Tuning a helical minibinder against RaiA

The target is ribosome-associated translation inhibitor RaiA from Planctomycetota. Our starting binder, 63 residues folded into two helices, lies along its C-terminal region, where a hydrophobic patch sits among glutamates.

Target sequence: MQVEITCRHGSVSDSLRDYITTKSEKLLTYFERVTAIQITIDQGENQNRVEILVDAEHKHNFVAHAEGDEVKPNFQSALSKMEQQIKKYKQKIQDHRRDLPMNEIAENGLAEAEAEEEAESESD

Starting binder: SNYTRRERLQIQIAIWQNLIRRVRKAMRKAAARGASERFMGKLRRMHRMFTASLRYYQRALAA

Predicted starting complex, target first:
Amino acid sequence: MQVEITCRHGSVSDSLRDYITTKSEKLLTYFERVTAIQITIDQGENQNRVEILVDAEHKHNFVAHAEGDEVKPNFQSALSKMEQQIKKYKQKIQDHRRDLPMNEIAENGLAEAEAEEEAESESD
Amino acid sequence: SNYTRRERLQIQIAIWQNLIRRVRKAMRKAAARGASERFMGKLRRMHRMFTASLRYYQRALAA
Repeated sequence: MQVEITCRHGSVSDSLRDYITTKSEKLLTYFERVTAIQITIDQGENQNRVEILVDAEHKHNFVAHAEGDEVKPNFQSALSKMEQQIKKYKQKIQDHRRDLPMNEIAENGLAEAEAEEEAESESD
Repeated sequence: SNYTRRERLQIQIAIWQNLIRRVRKAMRKAAARGASERFMGKLRRMHRMFTASLRYYQRALAA
């Protein structure tokens, strides 16, 4: 199962659990390299906190959390922070994808010039 | 690529260093045979582009 919800103290209603699951699953549609999502809800005596852990391919992981009076706003805030982290990471890896075409263009152009030079320099 | 950011930058630096070494060799051979200015200009443009690319990745690694 790619989305897992853990309640450390207290519980959450079925409707809230469904809401959290549905919204978290949208992370999977944003970033295809996500492998697992773990949501920890803590409704302890002195703490109301939601933590979201996202595992991605190549041992990349992301963590976001939020604290406040109610679980749902805490989840919404943590999810927003998580989306921002994933967006920044996606932009970083997309910039890297330009390297391969540039490497190929440079290699092919130089190889062509090297072959031309070799042909013009050889008498054989 | 499965490499970290630092490893990806180091790989790019090595690629551009190799391309620079090779274009310089081609420039020396072409100059020795008296190659056309059109061909020498092509090699000089490649050398400038490869040098700028190397500097980009070196600065990115140092950041």

Structures and outcomes here are all computed rather than measured, and reflect how a prediction model judges each variant's interface. Each round mutates the working design, the best so far, and is compared with it.

Q: In round 1, what comes of I15->Q/R22->E?

A: The calculation disfavors the pair. On binder helix 1, I15 rests against target N103, while R22 forms salt bridges with target E107 and E114. The variant cannot be placed reliably, perhaps because its new glutamate would face two like charges.

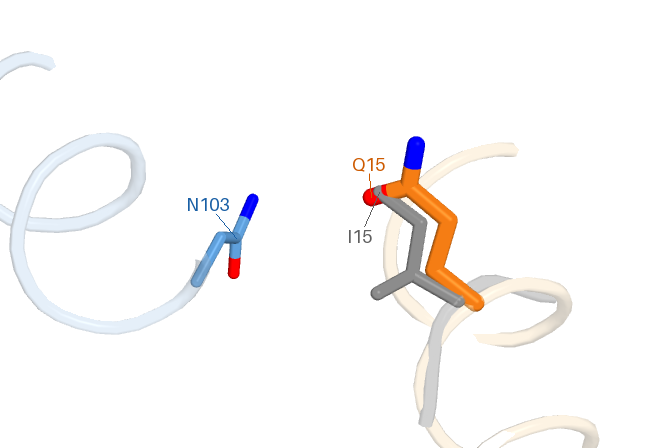
I15->Q near target N103, overlaid on the earlier pose, with the old side chain gray, the new orange and the target blue. Throughout, dashed lines are the polar contacts of just the one model drawn; the text counts only contacts that most of the models share.

Q: What about N2->I/R22->T?

A: This is disfavored too, and leaves the pose uncertain. Binder N2, in a loop, has no consistent target contact, so suspicion falls on position 22, where threonine lacks arginine's reach and charge.

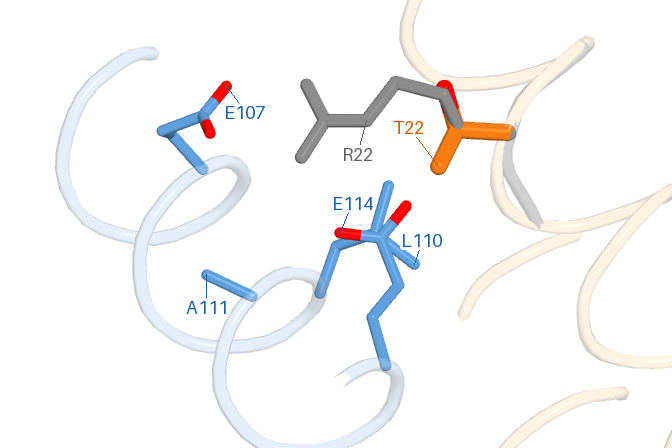
R22->T overlaid on the earlier pose, with target E107, L110, A111 and E114.

Q: How does R8->V/F50->W fare?

A: It is disfavored. Binder R8 on helix 1 touches target H96, and F50 on helix 2 covers target A106 and L110. Valine may be too short or tryptophan too bulky, but no dependable pose emerges to say.

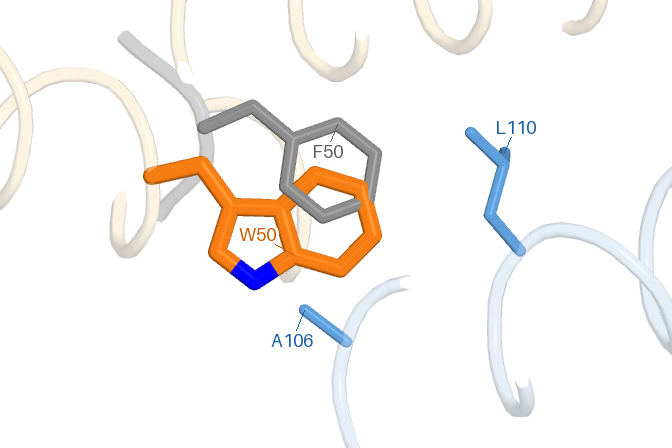
F50->W beside target A106 and L110.

Q: Round 4 tries A26->R/K29->R/K42->Y. What happens?

A: The calculation disfavors it, so the starting design stays. Binder A26 grazes target E117, while K29 and K42 pair with target E118 and E116. Tyrosine cannot keep that last salt bridge, though with three mutations and an uncertain pose, the cause remains open.

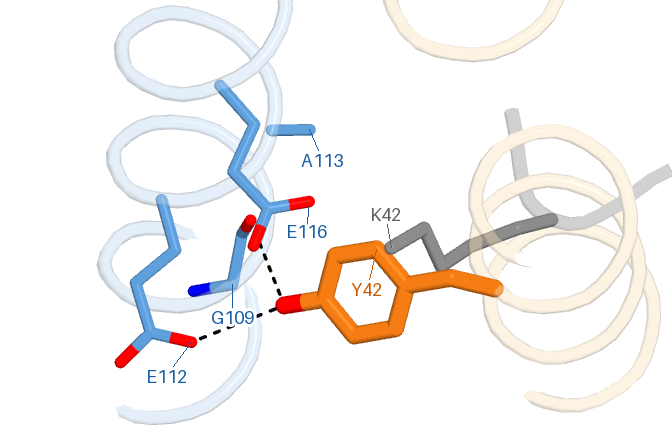
K42->Y with target G109, E112, A113 and E116.

Q: What does N18->D/R21->E do?

A: It is favored and becomes the working design. Neither helix 1 position had a steady contact before. Now the pose shifts, bringing D18 against target I93 and E21 against target R33, albeit near the like charges of target E32 and E57. Binder Y3 gains a hydrogen bond to target H96 and I11 meets target K92, while Q12 and Y57 leave target D99. The benefit may come from this repositioning as a whole.

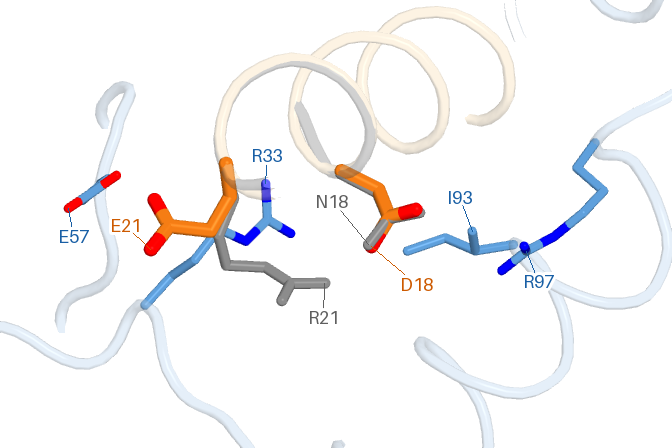
N18->D/R21->E with target R33, E57, I93 and R97, the old binder overlaid on the new pose.

Q: And A14->Q/V23->L?

A: The calculation is essentially indifferent, so neither is kept. On helix 1, Q14 retains alanine's contact with target I93 and trades target Y89 for F31 and R33. L23 touches target L110 as valine did. Binder D18 gains a salt bridge and K29 loses one, so the changes may roughly cancel.

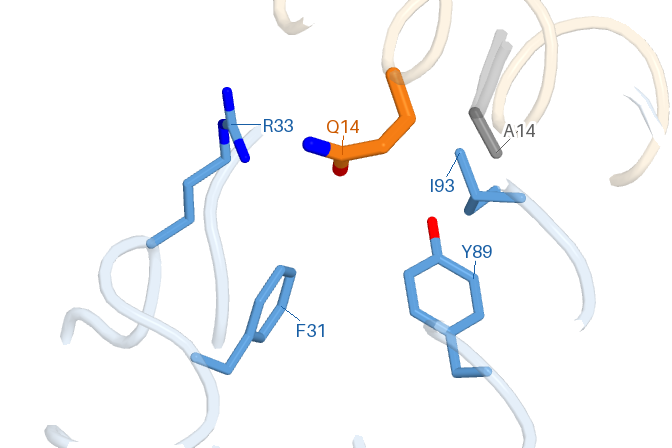
A14->Q among target F31, R33, Y89 and I93.

Q: What is the effect of F50->L?

A: It is strongly disfavored, with no reliable pose. Leucine is still hydrophobic, which suggests that the patch at target A106 and L110 suits phenylalanine's broad, flat ring in particular.

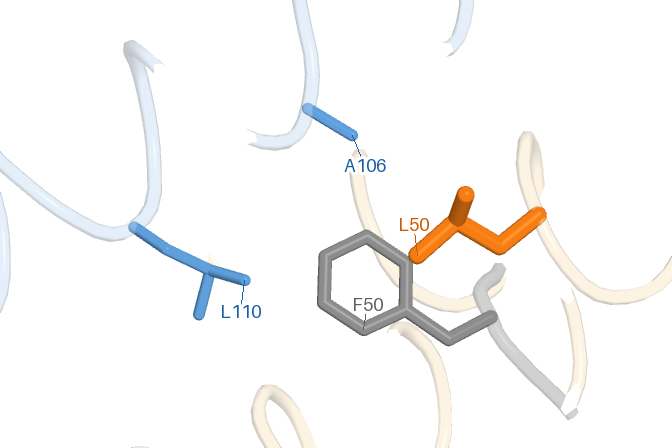
F50->L beside target A106 and L110.

Q: How does round 8, R22->P, turn out?

A: The calculation strongly disfavors it and cannot settle on a pose. Proline offers no charge for target E107 and E114, and it probably also distorts helix 1, since it cannot donate a backbone hydrogen bond.

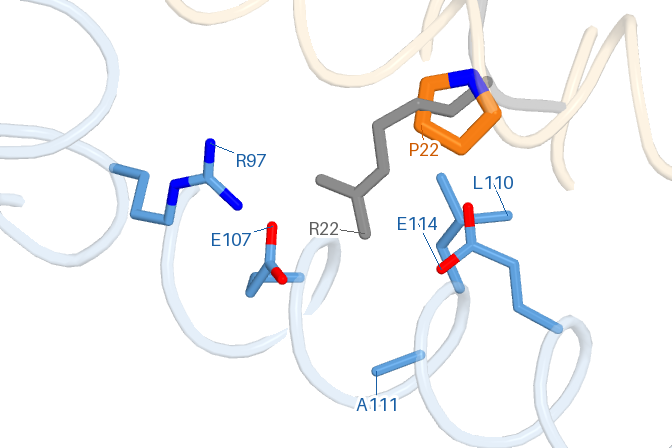
R22->P overlaid on the earlier pose, with target R97, E107, L110, A111 and E114.

Q: What follows from R24->E?

A: This mutation is favored and carried forward. Arginine only brushed target H58 from helix 1, whereas glutamate hydrogen-bonds to it. Binder Q17 also gains hydrogen bonds to target H60 and the H58 backbone. These links to the target's loop apparently outweigh placing E24 near target E57.

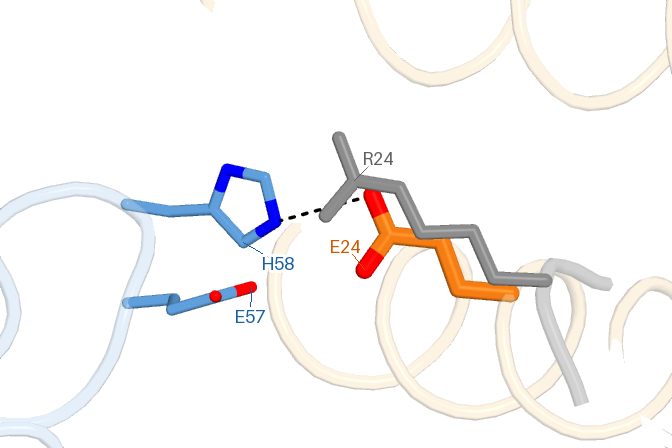
R24->E beside target E57 and H58.

Q: What about Y3->H/I15->V/R22->P?

A: The trio is heavily disfavored and has no trustworthy pose. In the working design, Y3 hydrogen-bonds to target H96, and I15 nestles among target H96, R97 and N103. The proline was damaging alone and could explain this result, so we learn little about the other two.

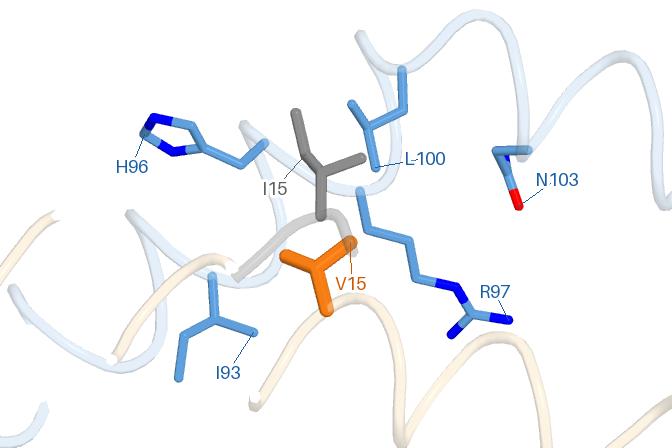
I15->V among target I93, H96, R97, L100 and N103.

Q: In round 11, how does I20->H/V23->M do?

A: The calculation disfavors it. On helix 1, M23 keeps valine's contact with target L110, but H20 only skims target H58, where isoleucine packed. Hydrogen bonds from binder Q17 to target H60 and from E24 to target H58 vanish, suggesting a looser modelled hold on that loop.

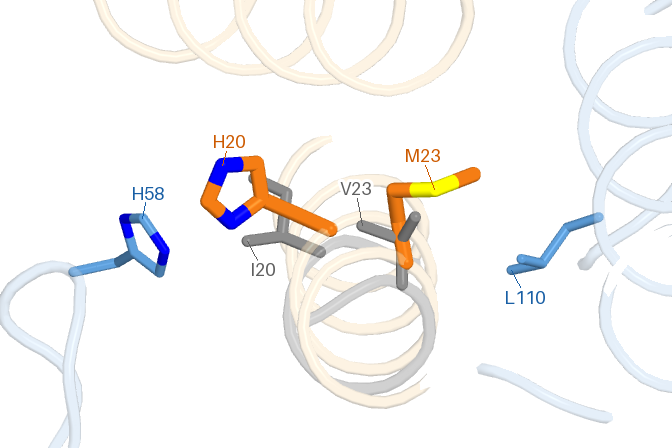
I20->H/V23->M with target H58 and L110.

Q: What happens with A30->Y?

A: It is strongly disfavored. Alanine, late in helix 1, hardly reached target E117. Tyrosine lies against target E114, E117 and E118 and hydrogen-bonds to the last. However, binder L19 and R22 lose target L110, and R22 loses its salt bridge to target E114. The large ring seems to buy local contacts at the expense of central ones.

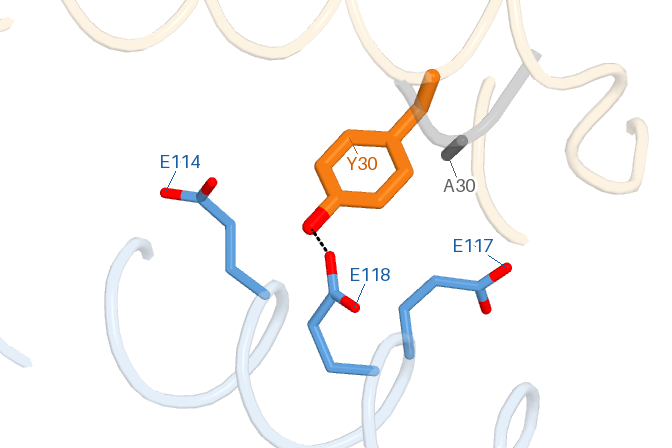
A30->Y with target E114, E117 and E118.

Q: And I20->R/R22->K?

A: The calculation disfavors this by a wide margin. R20 gives up isoleucine's contact with target H58. K22 still touches target L110 and remains near the positive target R97, but makes neither of arginine's salt bridges. Charge alone may be insufficient here, although the two mutations cannot be separated.

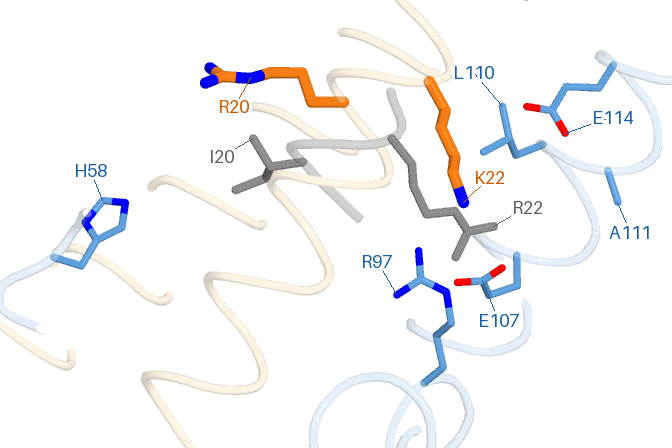
I20->R/R22->K with target H58, R97, E107, L110 and E114.

Q: What does round 14, Q12->H/A14->L, bring?

A: It is strongly disfavored, and the pose becomes uncertain. On helix 1, Q12 had touched target L100 and hydrogen-bonded to N103, while A14 sat against target Y89 and I93. Glutamine was tolerated at 14 earlier, so size alone is a poor explanation, and the contacts do not settle the cause.

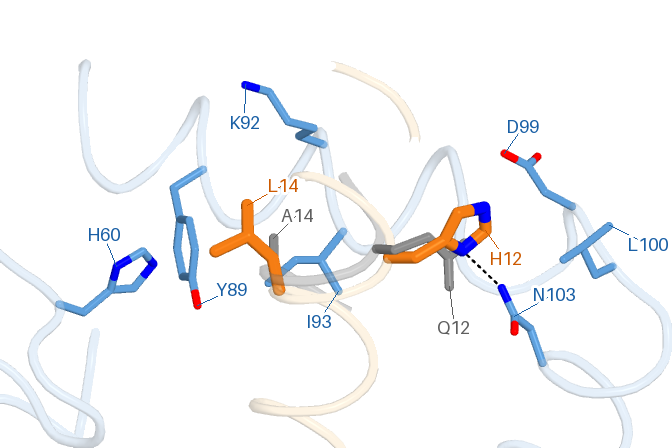
Q12->H/A14->L with target residues including Y89, I93, L100 and N103.

Q: How does Q17->E/A30->S/T51->I fare?

A: The calculation favors it, and all three join the working design. E17 keeps glutamine's hydrogen bonds to target H60 and Y89, and replaces the one to the H58 backbone with backbone-mediated bonds to target K59 and H60. Binder E21 gains a salt bridge to target K59, while M46 loses target G109 and A113. Position 30 still only grazes the target and 51, on helix 2, has no steady contact, making E17 the likeliest contributor, though it is not tested alone.

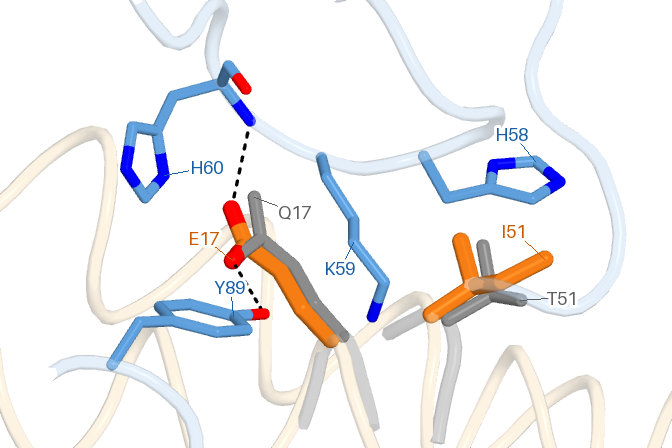
Q17->E/T51->I with target H58, K59, H60 and Y89.

Q: What comes of Y3->R/I11->L/E17->A?

A: It is sharply disfavored. In the binder's opening loop, R3 loses tyrosine's contacts with target H96, while L11 preserves packing on target K92 and H96. A17 merely touches target H58, without glutamate's hydrogen bonds. The losses at 3 and 17 could each contribute.

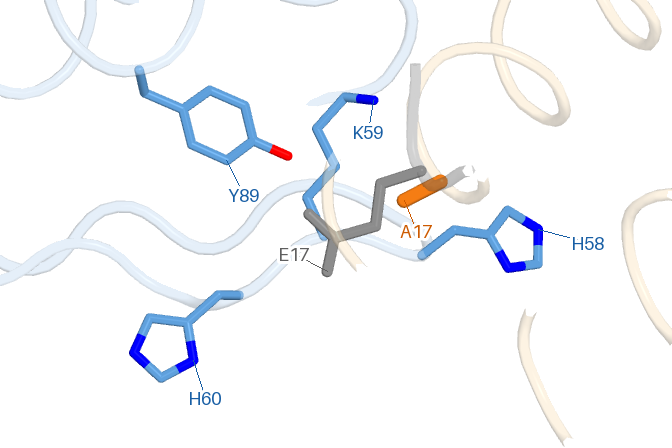
E17->A with target H58, K59, H60 and Y89.

The best design overall comes from round 15 and carries Q17->E/N18->D/R21->E/R24->E/A30->S/T51->I. The calculation strongly favors it over the start and is confident in its interface.

Final binder: SNYTRRERLQIQIAIWEDLIERVEKAMRKSAARGASERFMGKLRRMHRMFIASLRYYQRALAA

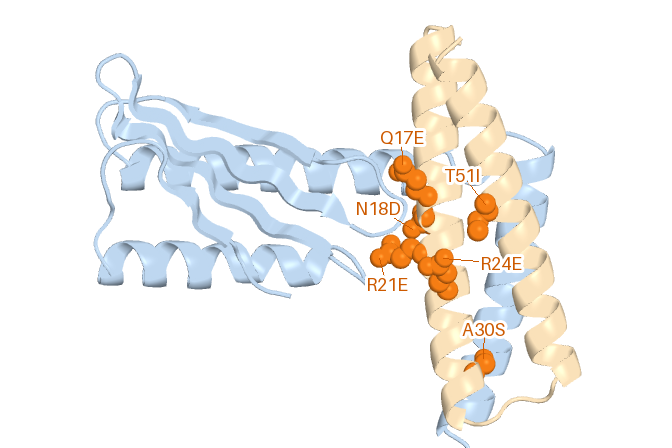
The final complex, with the target pale blue, the binder pale orange and the mutated side chains as orange spheres.

So what does RaiA want from a binder? The predictions favor a hydrophobic center, with binder W16, L19, V23, M46 and F50 covering the patch around target A106 and L110. Beside it they favor arginine at 22, bridging target E107 and E114. Binder K29, R33 and K42 supply further positive charge for target E116 and E117.

Facing the target's loops, the preference is for acidic hydrogen-bond partners: binder E17 at target K59, H60 and Y89, E21 at target K59, and E24 at target H58, with I20 packed alongside. Binder Y3, I11, A14 and I15 add packing along the target from Y89 to R97.

The predictions argue against proline at 22, leucine at 50 and a bulky ring at 30, and, less directly, against any replacement of R22 or loss of the loop hydrogen bonds. They favor new contacts that leave the center on target L110 intact.